# Design review: a minibinder for a Stenotrophomonas RelE/ParE family toxin

The starting design was an 87-residue minibinder that laid its third and fourth helices against a RelE/ParE family toxin from a Stenotrophomonas type II toxin-antitoxin system.

Target sequence: MGKKNKASKKGADKVGTAKKSQPVREFAFHGSAQDDLSDLPENIRDRFSVALTAVQHGLEPTIAFRHLHVSKGKSAIELKINGRPAYRVVYTTKRPGKVDVVYAGKKTAQGTDTAMMETVEKRLSNL

Starting binder: MSLKEVIEIIRDGVKNGNVDKESLLKVLRELPEYLLKKKFSKEEKPEFKVARKLLEAYKEYLEKNGGKLSFIEQMFFQAIIRMLERQ

Folding the sequences together gives this model.
């Protein structure tokens, strides 16, 4: 028996190539999120579009954001544009190769937006 | 190529989805430097720096992929046009 083979590390040369440009993520819009994003005021939609494109290409969002902790170990990022009114977009990158947009809209409450969180929880549960 | 021509090529690409791909790619190959030179003689806003990086990455993506502008591409390029117009 030839004992010199069976270094079955055929993928060993892949270690260094992980530094190539990362694949561009695909967007998936859940529920009415795409229509809701399209319906935002032009200047607001522009800022969210640049931020989401940055995320798509593996960069940090260009606007304020915070991490949302959701049940069942799920997580999401909330993009924030403050003002009167204020606006929110919520997405997750949990699925490989995807940016899952689960919410876009005007903030409906001062303080905690329970309606937004219920929508986000529901749409994330389907992932 | 003038800034006006750049804006018009991008605007046509966004609005109609039938722009000459080679003309758009030519603009994208030059746009990051053009944005730097036209945008600010004194300072560069952080959002324009990121937009420039995205345009460079997006050029590579478009060179590998053909077809019409998708929903996200249309929204992104519309934002870029408005950023260029505000200078």
């Amino acid at each position: 028996m030839g004992k010199k083979n069976k270094a079955s590390k055929k993928g060993a040369d892949k270690v260094g190539t992980a530094k190539k440009s990362q694949p561009v993520r695909e967007f998936a819009f859940h529920g009415s999120a795409q229509d809701d994003l399209s319906d935002l005021p032009e200047n607001i939609r522009d800022r969210f579009s640049v931020a989401l494109t940055a995320v798509q290409h593996g960069l940090e969002p260009t606007i304020a954001f915070r991490h949302l902790h959701v049940s069942k170990g799920k997580s999401a990022i909330e993009l924030k544009i403050n003002g009167r009114p204020a606006y929110r977009v919520v997405y997750t990158t949990k699925r490989p190769g995807k940016v899952d947009v689960v919410y876009a809209g005007k903030k409906t409450a001062q303080g905690t937006d329970t309606a937004m969180m219920e929508t986000v929880e529901k749409r994330l549960s389907n992932l | 190529m003038s800034l006006k021509e750049v804006i018009e090529i991008i605007r046509d690409g966004v609005k109609n989805g039938n722009v000459d791909k080679e003309s758009l790619l030519k603009v994208l190959r030059e746009l990051p430097e053009y944005l730097l030179k036209k945008k600010f003689s004194k300072e560069e806003k952080p959002e324009f720096k990121v937009a420039r990086k995205l345009l460079e990455a997006y050029k590579e993506y478009l060179e590998k992929n053909g077809g019409k502008l998708s929903f996200i591409e249309q929204m992104f390029f519309q934002a870029i046009i408005r950023m260029l117009e505000r200078q």

On binder helix 4, Phe71 and Ile72 met the target patch around Phe27 and Phe29, Met75 and Phe76 lay against the target's helices, and Ala79 and Arg82 faced target Asp46. Helix 3 covered the neighboring surface around target His57.

All structures were predicted, and every outcome came from comparing computed interfaces, with nothing measured. Each variant was made from the best design so far, called the parent.

## 1. L54I and I72D

Binder Leu54 touched target Thr53, Ala54 and His57, while binder Ile72 touched target Phe27 and Phe29. Computationally, the variant bound far less favorably than the parent. It could not be placed reliably on the target. Burying a carboxylate against aromatic rings was a plausible cause, though neither swap was tested alone.

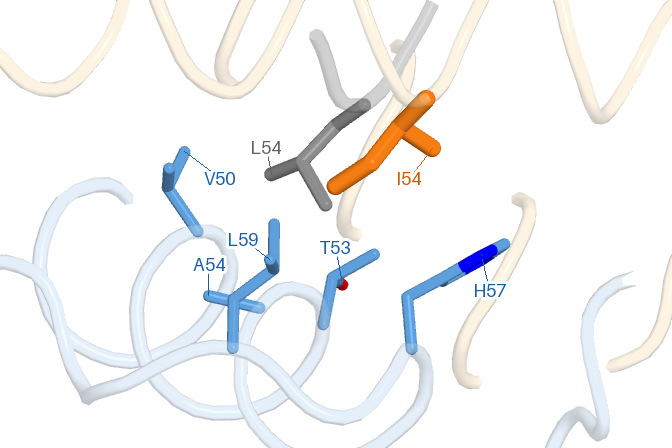
L54I, with the old side chain in gray, the new in orange, and target residues including Thr53, Ala54 and His57 in blue. Dashes in these pictures mark polar contacts in a single prediction; a bond that most other predictions lack is treated as absent in the text.

## 2. V50T and M75L

Binder Val50 rested on target Thr62, and binder Met75 on target Leu37, Arg45 and Ser49. The pair appeared to improve predicted binding, and this variant became the parent. Both positions kept their partners, and Leu75 added a backbone hydrogen bond to target Ser49. The less flexible leucine may have filled the site at a lower entropic cost, but the gain could not be assigned to either swap.

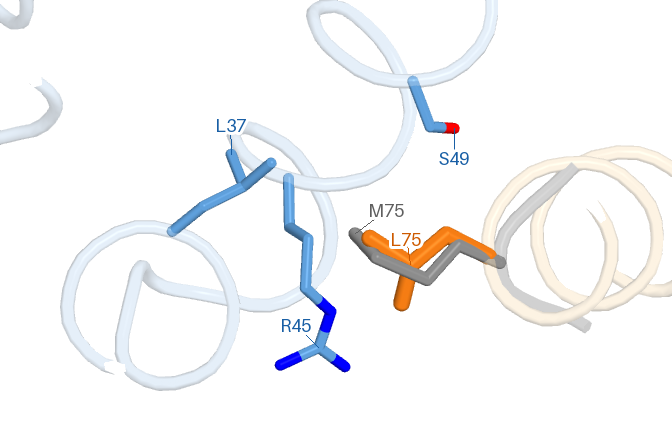
M75L beside target Leu37, Arg45 and Ser49.

## 3. F76M

Binder Phe76 lay against target Val50 and Thr53. Methionine here weakened modelled binding. It retained Thr53 but lost Val50, suggesting that a slender chain covered this surface less well than a broad ring.

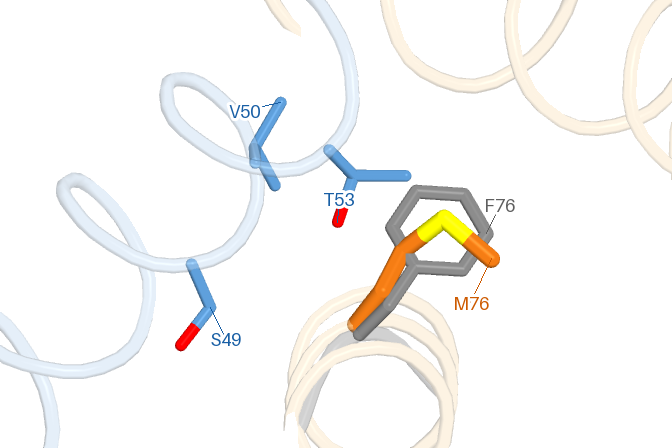
F76M beside target Ser49, Val50 and Thr53.

## 4. R82Y

Binder Arg82 formed salt bridges with target Glu42 and Asp46, despite the like charge of target Arg45 nearby. The predicted outcome was a greatly destabilized complex. Tyr82 only grazed Asp46, and losing the charge pairing probably accounted for the drop.

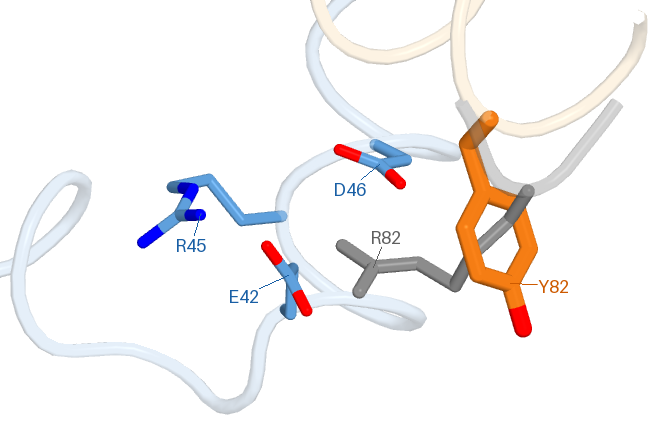
R82Y beside target Glu42, Arg45 and Asp46.

## 5. A79I and M83Y

Binder Ala79 sat against target Asp46, and binder Met83 just brushed target Val50. Together, the swaps were predicted to be highly detrimental to binding. Ile79 still met Asp46, Tyr83 found no lasting partner, and binder Leu75 lost target Leu37. The added bulk may have wedged helix 4 outward, with either swap a possible cause.

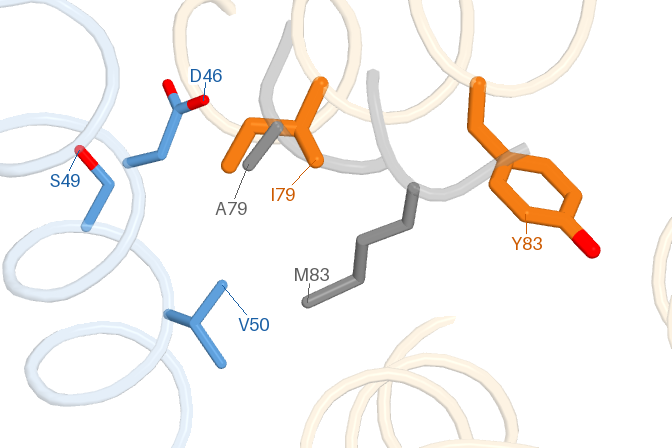
A79I and M83Y with target Asp46, Ser49 and Val50.

## 6. L75S

Binder Leu75 nestled among target Leu37, Arg45 and Ser49. In the computed comparison, the serine variant bound much less favorably than the parent. Ser75 hydrogen-bonded to Ser49 but gave up leucine's packing. Binder Phe71 picked up target Leu37, yet neither contact seemed to make up for the missing nonpolar bulk.

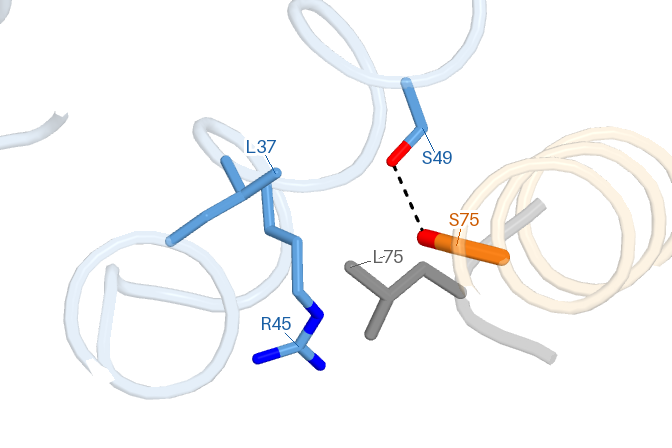
L75S beside target Leu37, Arg45 and Ser49.

## 7. F76Y

This swap added a hydroxyl to binder Phe76, whose ring covered target Val50 and Thr53. It appeared to impair predicted binding severely. Tyr76 reached the same residues, but the binder shifted on the target. The site may have lacked room for the hydroxyl, or a partner to offset its removal from water.

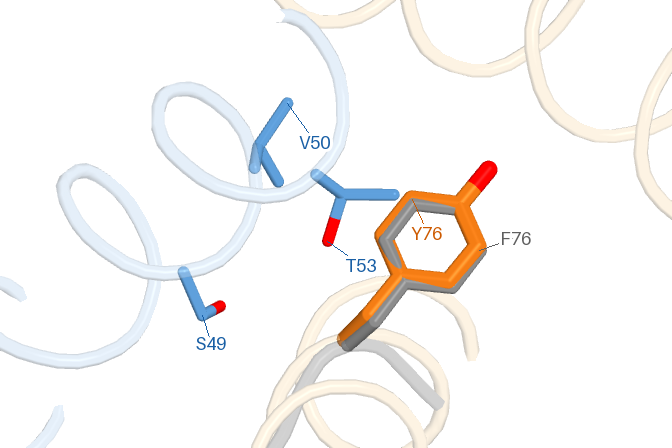
F76Y beside target Ser49, Val50 and Thr53.

## 8. R82E

Binder Arg82 paired with the acidic target residues Glu42 and Asp46. Reversing its charge sharply weakened modelled binding. Glu82 remained against both carboxylates, so attraction had most likely turned into repulsion.

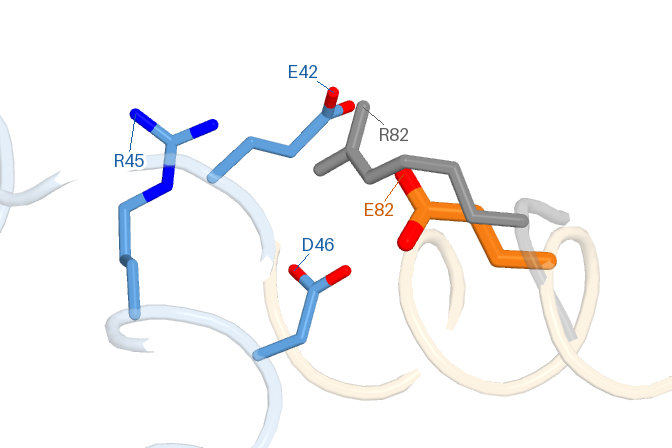
R82E beside target Glu42, Arg45 and Asp46.

## 9. I72K and A79N

Binder Ile72 contacted target Phe27 and Phe29, and binder Ala79 contacted target Asp46. The computed result was a far less stable complex, with no dependable binding arrangement. As in variant 1, a charge facing the aromatic patch was a reasonable suspect, although asparagine could also have crowded position 79.

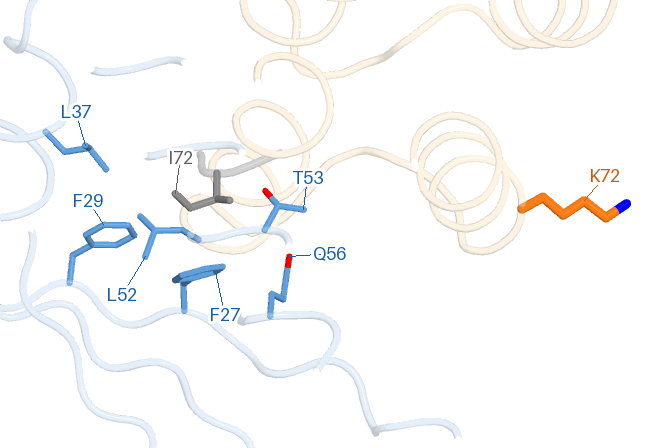
I72K, overlaid on the parent's pose, near target Phe27 and Phe29.

## 10. Y58Q and R82K

Binder Tyr58 leaned on target His57, while binder Arg82 bridged target Glu42 and Asp46. The pair was predicted to be roughly neutral for binding, and the parent was retained. Lys82 preserved both salt bridges, and Gln58 hydrogen-bonded to His57, which binder Leu54 no longer touched. Lysine thus seemed able to stand in for arginine, although opposing effects of the two swaps could have cancelled.

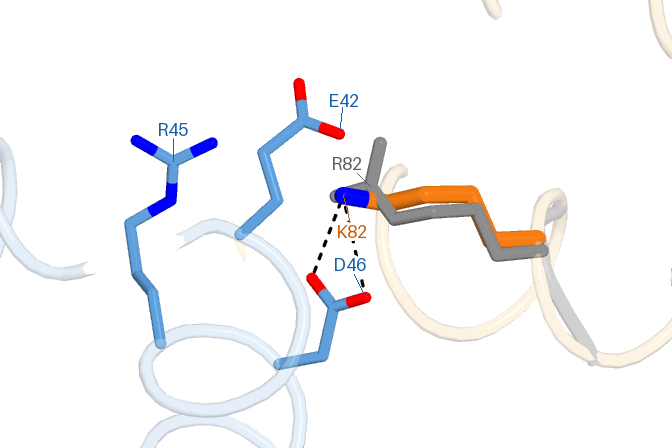
R82K beside target Glu42, Arg45 and Asp46.

## 11. V6A

Binder Val6, in helix 1, had no consistent contact with the target. Computationally, the alanine variant bound more favorably than the parent and was carried forward. Ala6 also stayed clear of the target, so its contacts did not explain the gain. An indirect effect on the binder's fold was one possibility.

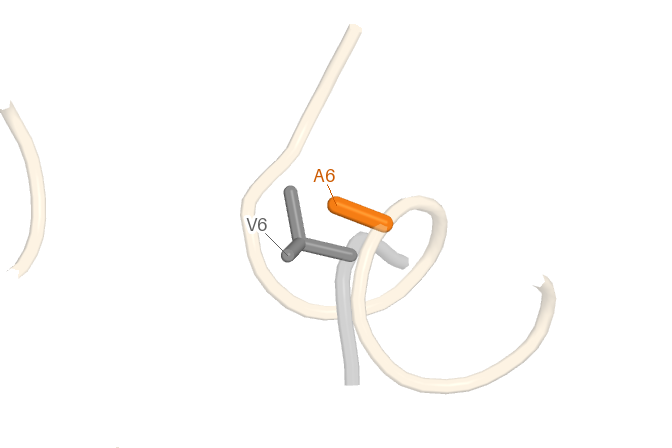
V6A, with no target residue near enough to be drawn.

## 12. F71L and F76S

In the new parent, binder Phe71 touched target Phe29, Gln34, Leu37 and Ser38, and binder Phe76 touched target Val50 and Thr53. The swaps appeared to impair modelled binding greatly, leaving the binder's placement uncertain. Removing both rings probably stripped too much nonpolar surface from helix 4, though their separate shares were unresolved.

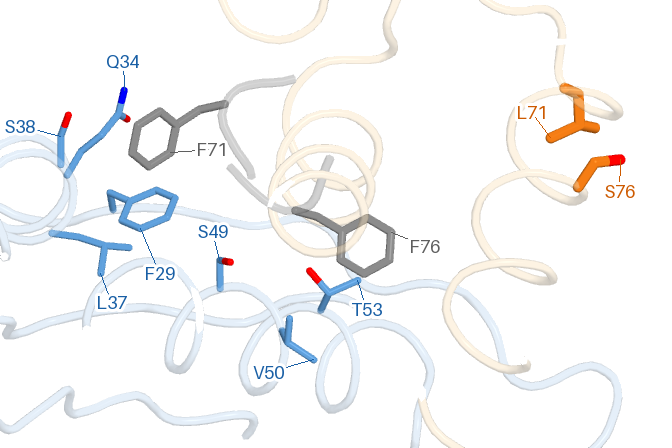
F71L and F76S, overlaid on the parent's pose, near target Phe29, Gln34, Val50 and Thr53.

## 13. L54Y and I72L

Binder Leu54 met target Thr53, Ala54 and His57, and binder Ile72 met target Phe27 and Phe29. This double swap weakened predicted binding by a wide margin. Tyr54 kept target Ala54 but traded its other partners for Leu59. Leu72 kept target Phe27, lost Phe29, and reached Ser49, Leu52 and Gln56. The new contacts apparently fitted less well than the old, but either swap could have been responsible.

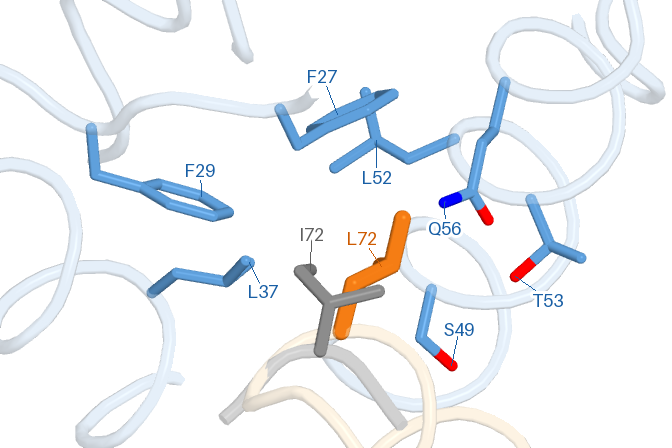
I72L near target Phe27, Phe29, Ser49, Leu52 and Gln56.

## 14. F71S

Binder Phe71 spanned target Phe29, Gln34, Leu37 and Ser38. The modelled outcome was a strongly destabilized complex. Ser71 only skimmed Phe29 and Gln34, and the binder moved: its Ile72 exchanged target Phe29 for Ser49, its Leu75 lost Ser49, and its Tyr58 settled against target His57. The ring therefore seemed to hold this end of helix 4 in place.

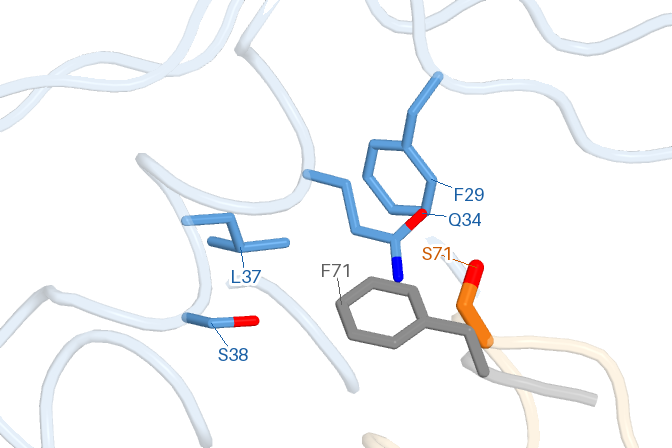
F71S beside target Phe29, Gln34, Leu37 and Ser38.

## 15. L54F and R82W

Binder Leu54 lay against target Thr53, Ala54 and His57, and binder Arg82 paired with target Glu42 and Asp46. The swaps were predicted to be very damaging to binding, and no trustworthy placement emerged. Tryptophan cannot form salt bridges, which, judging by variant 4, may have been enough. The effect of Phe54 alone remained unknown.

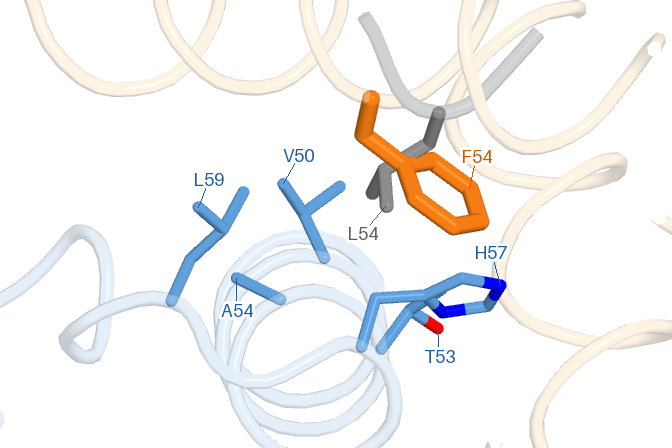
L54F near target Thr53, Ala54, His57 and Leu59.

## 16. Y58K

In this parent, binder Tyr58 made only glancing contact with target His57. Computationally, the lysine variant bound far more favorably and became the parent. Lys58 lay along His57 and hydrogen-bonded to both it and target Gln56. Binder Thr50, Leu54 and Arg82 lost their packing against target Thr62, His57 and Asp46, respectively. A long, flexible donor probably suited this polar edge well enough to outweigh those losses.

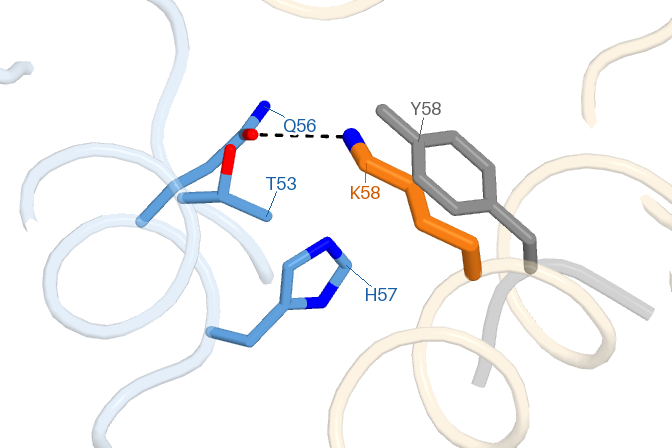
Y58K beside target Thr53, Gln56 and His57.

## 17. I72V

Binder Ile72 rested against target Phe27 and Phe29. Trimming it to valine appeared to impair predicted binding. Val72 kept both partners, so no lost contact explained the decline; the smaller side chain may simply have filled the space less snugly.

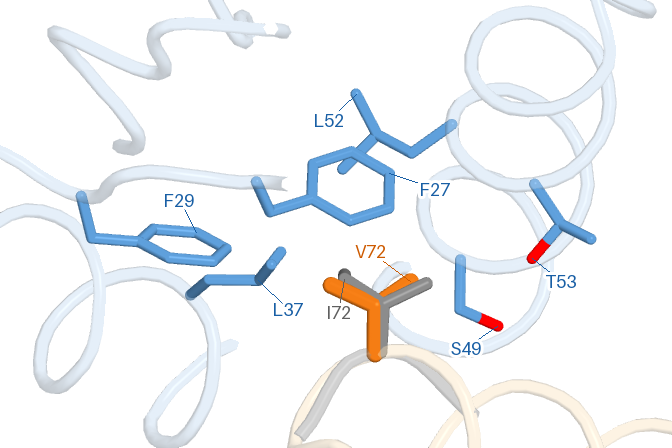
I72V near target Phe27 and Phe29.

## 18. E73Q and L75F

Binder Glu73 lightly brushed target Gln56, and binder Leu75 sat among target Leu37, Arg45 and Ser49. The predicted result was a much less stable complex. Gln73 remained peripheral, while Phe75 kept target Arg45 but exchanged Leu37 and Ser49 for Ser38, and the binder shifted. An oversized ring was a plausible cause, though the lost charge at position 73 could not be excluded.

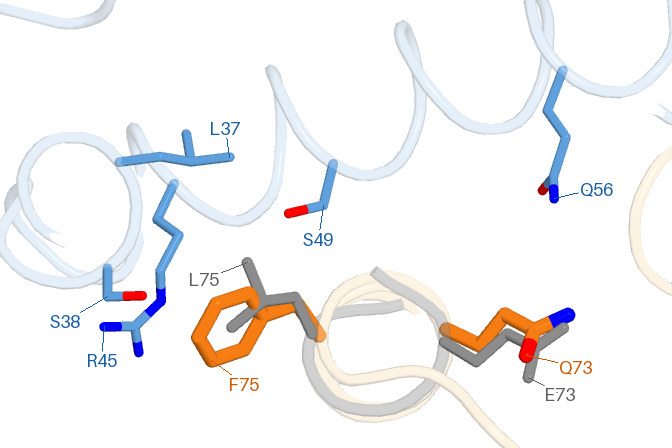
L75F and E73Q with target Leu37, Ser38, Arg45, Ser49 and Gln56.

## The final design and what the target favors

Variant 16 was the best overall, carrying V6A, V50T, Y58K and M75L. Its interface was modelled with confidence, and its predicted binding was far better than that of the starting design.

Final binder: MSLKEAIEIIRDGVKNGNVDKESLLKVLRELPEYLLKKKFSKEEKPEFKTARKLLEAKKEYLEKNGGKLSFIEQLFFQAIIRMLERQ

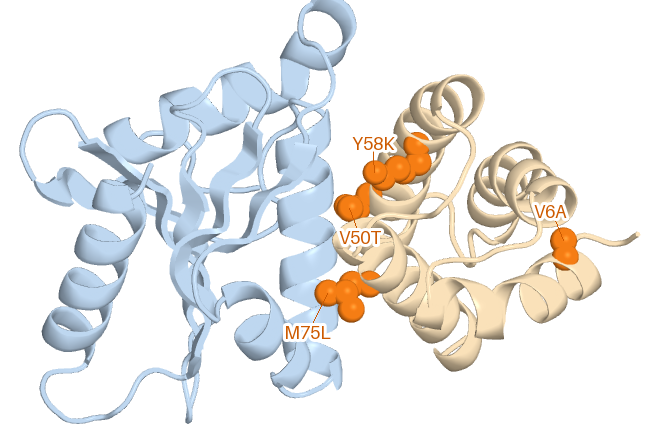
The final complex, with the target in pale blue, the binder in pale orange, and side chains that differ from the start as orange spheres.

The predictions favored a closely fitted nonpolar face on binder helix 4. Phe71 supplied a ring beside target Phe29 and Gln34, and Ile72 suited target Phe27 and Phe29 better than valine did. Leu75 offered a medium-sized side chain to target Leu37, Arg45 and Ser49. Phe76 covered target Val50 and Thr53, where both methionine and tyrosine fell short.

Around that core, the predictions favored a positive charge at binder position 82 for target Glu42 and Asp46, either arginine or possibly lysine, and a lysine at position 58 to hydrogen-bond with target Gln56 and His57. Binder Leu54 and Ala79 remained the cautious choices, having been changed only alongside other swaps. Away from the interface, binder Ala6 was preferred to valine for reasons that remained unclear.

The predictions argued against serine at binder positions 71 and 75, and against an acidic or aromatic residue at 82. On the weaker evidence of paired swaps, they also discouraged a charge at 72 and added bulk at 54, 75 or 79.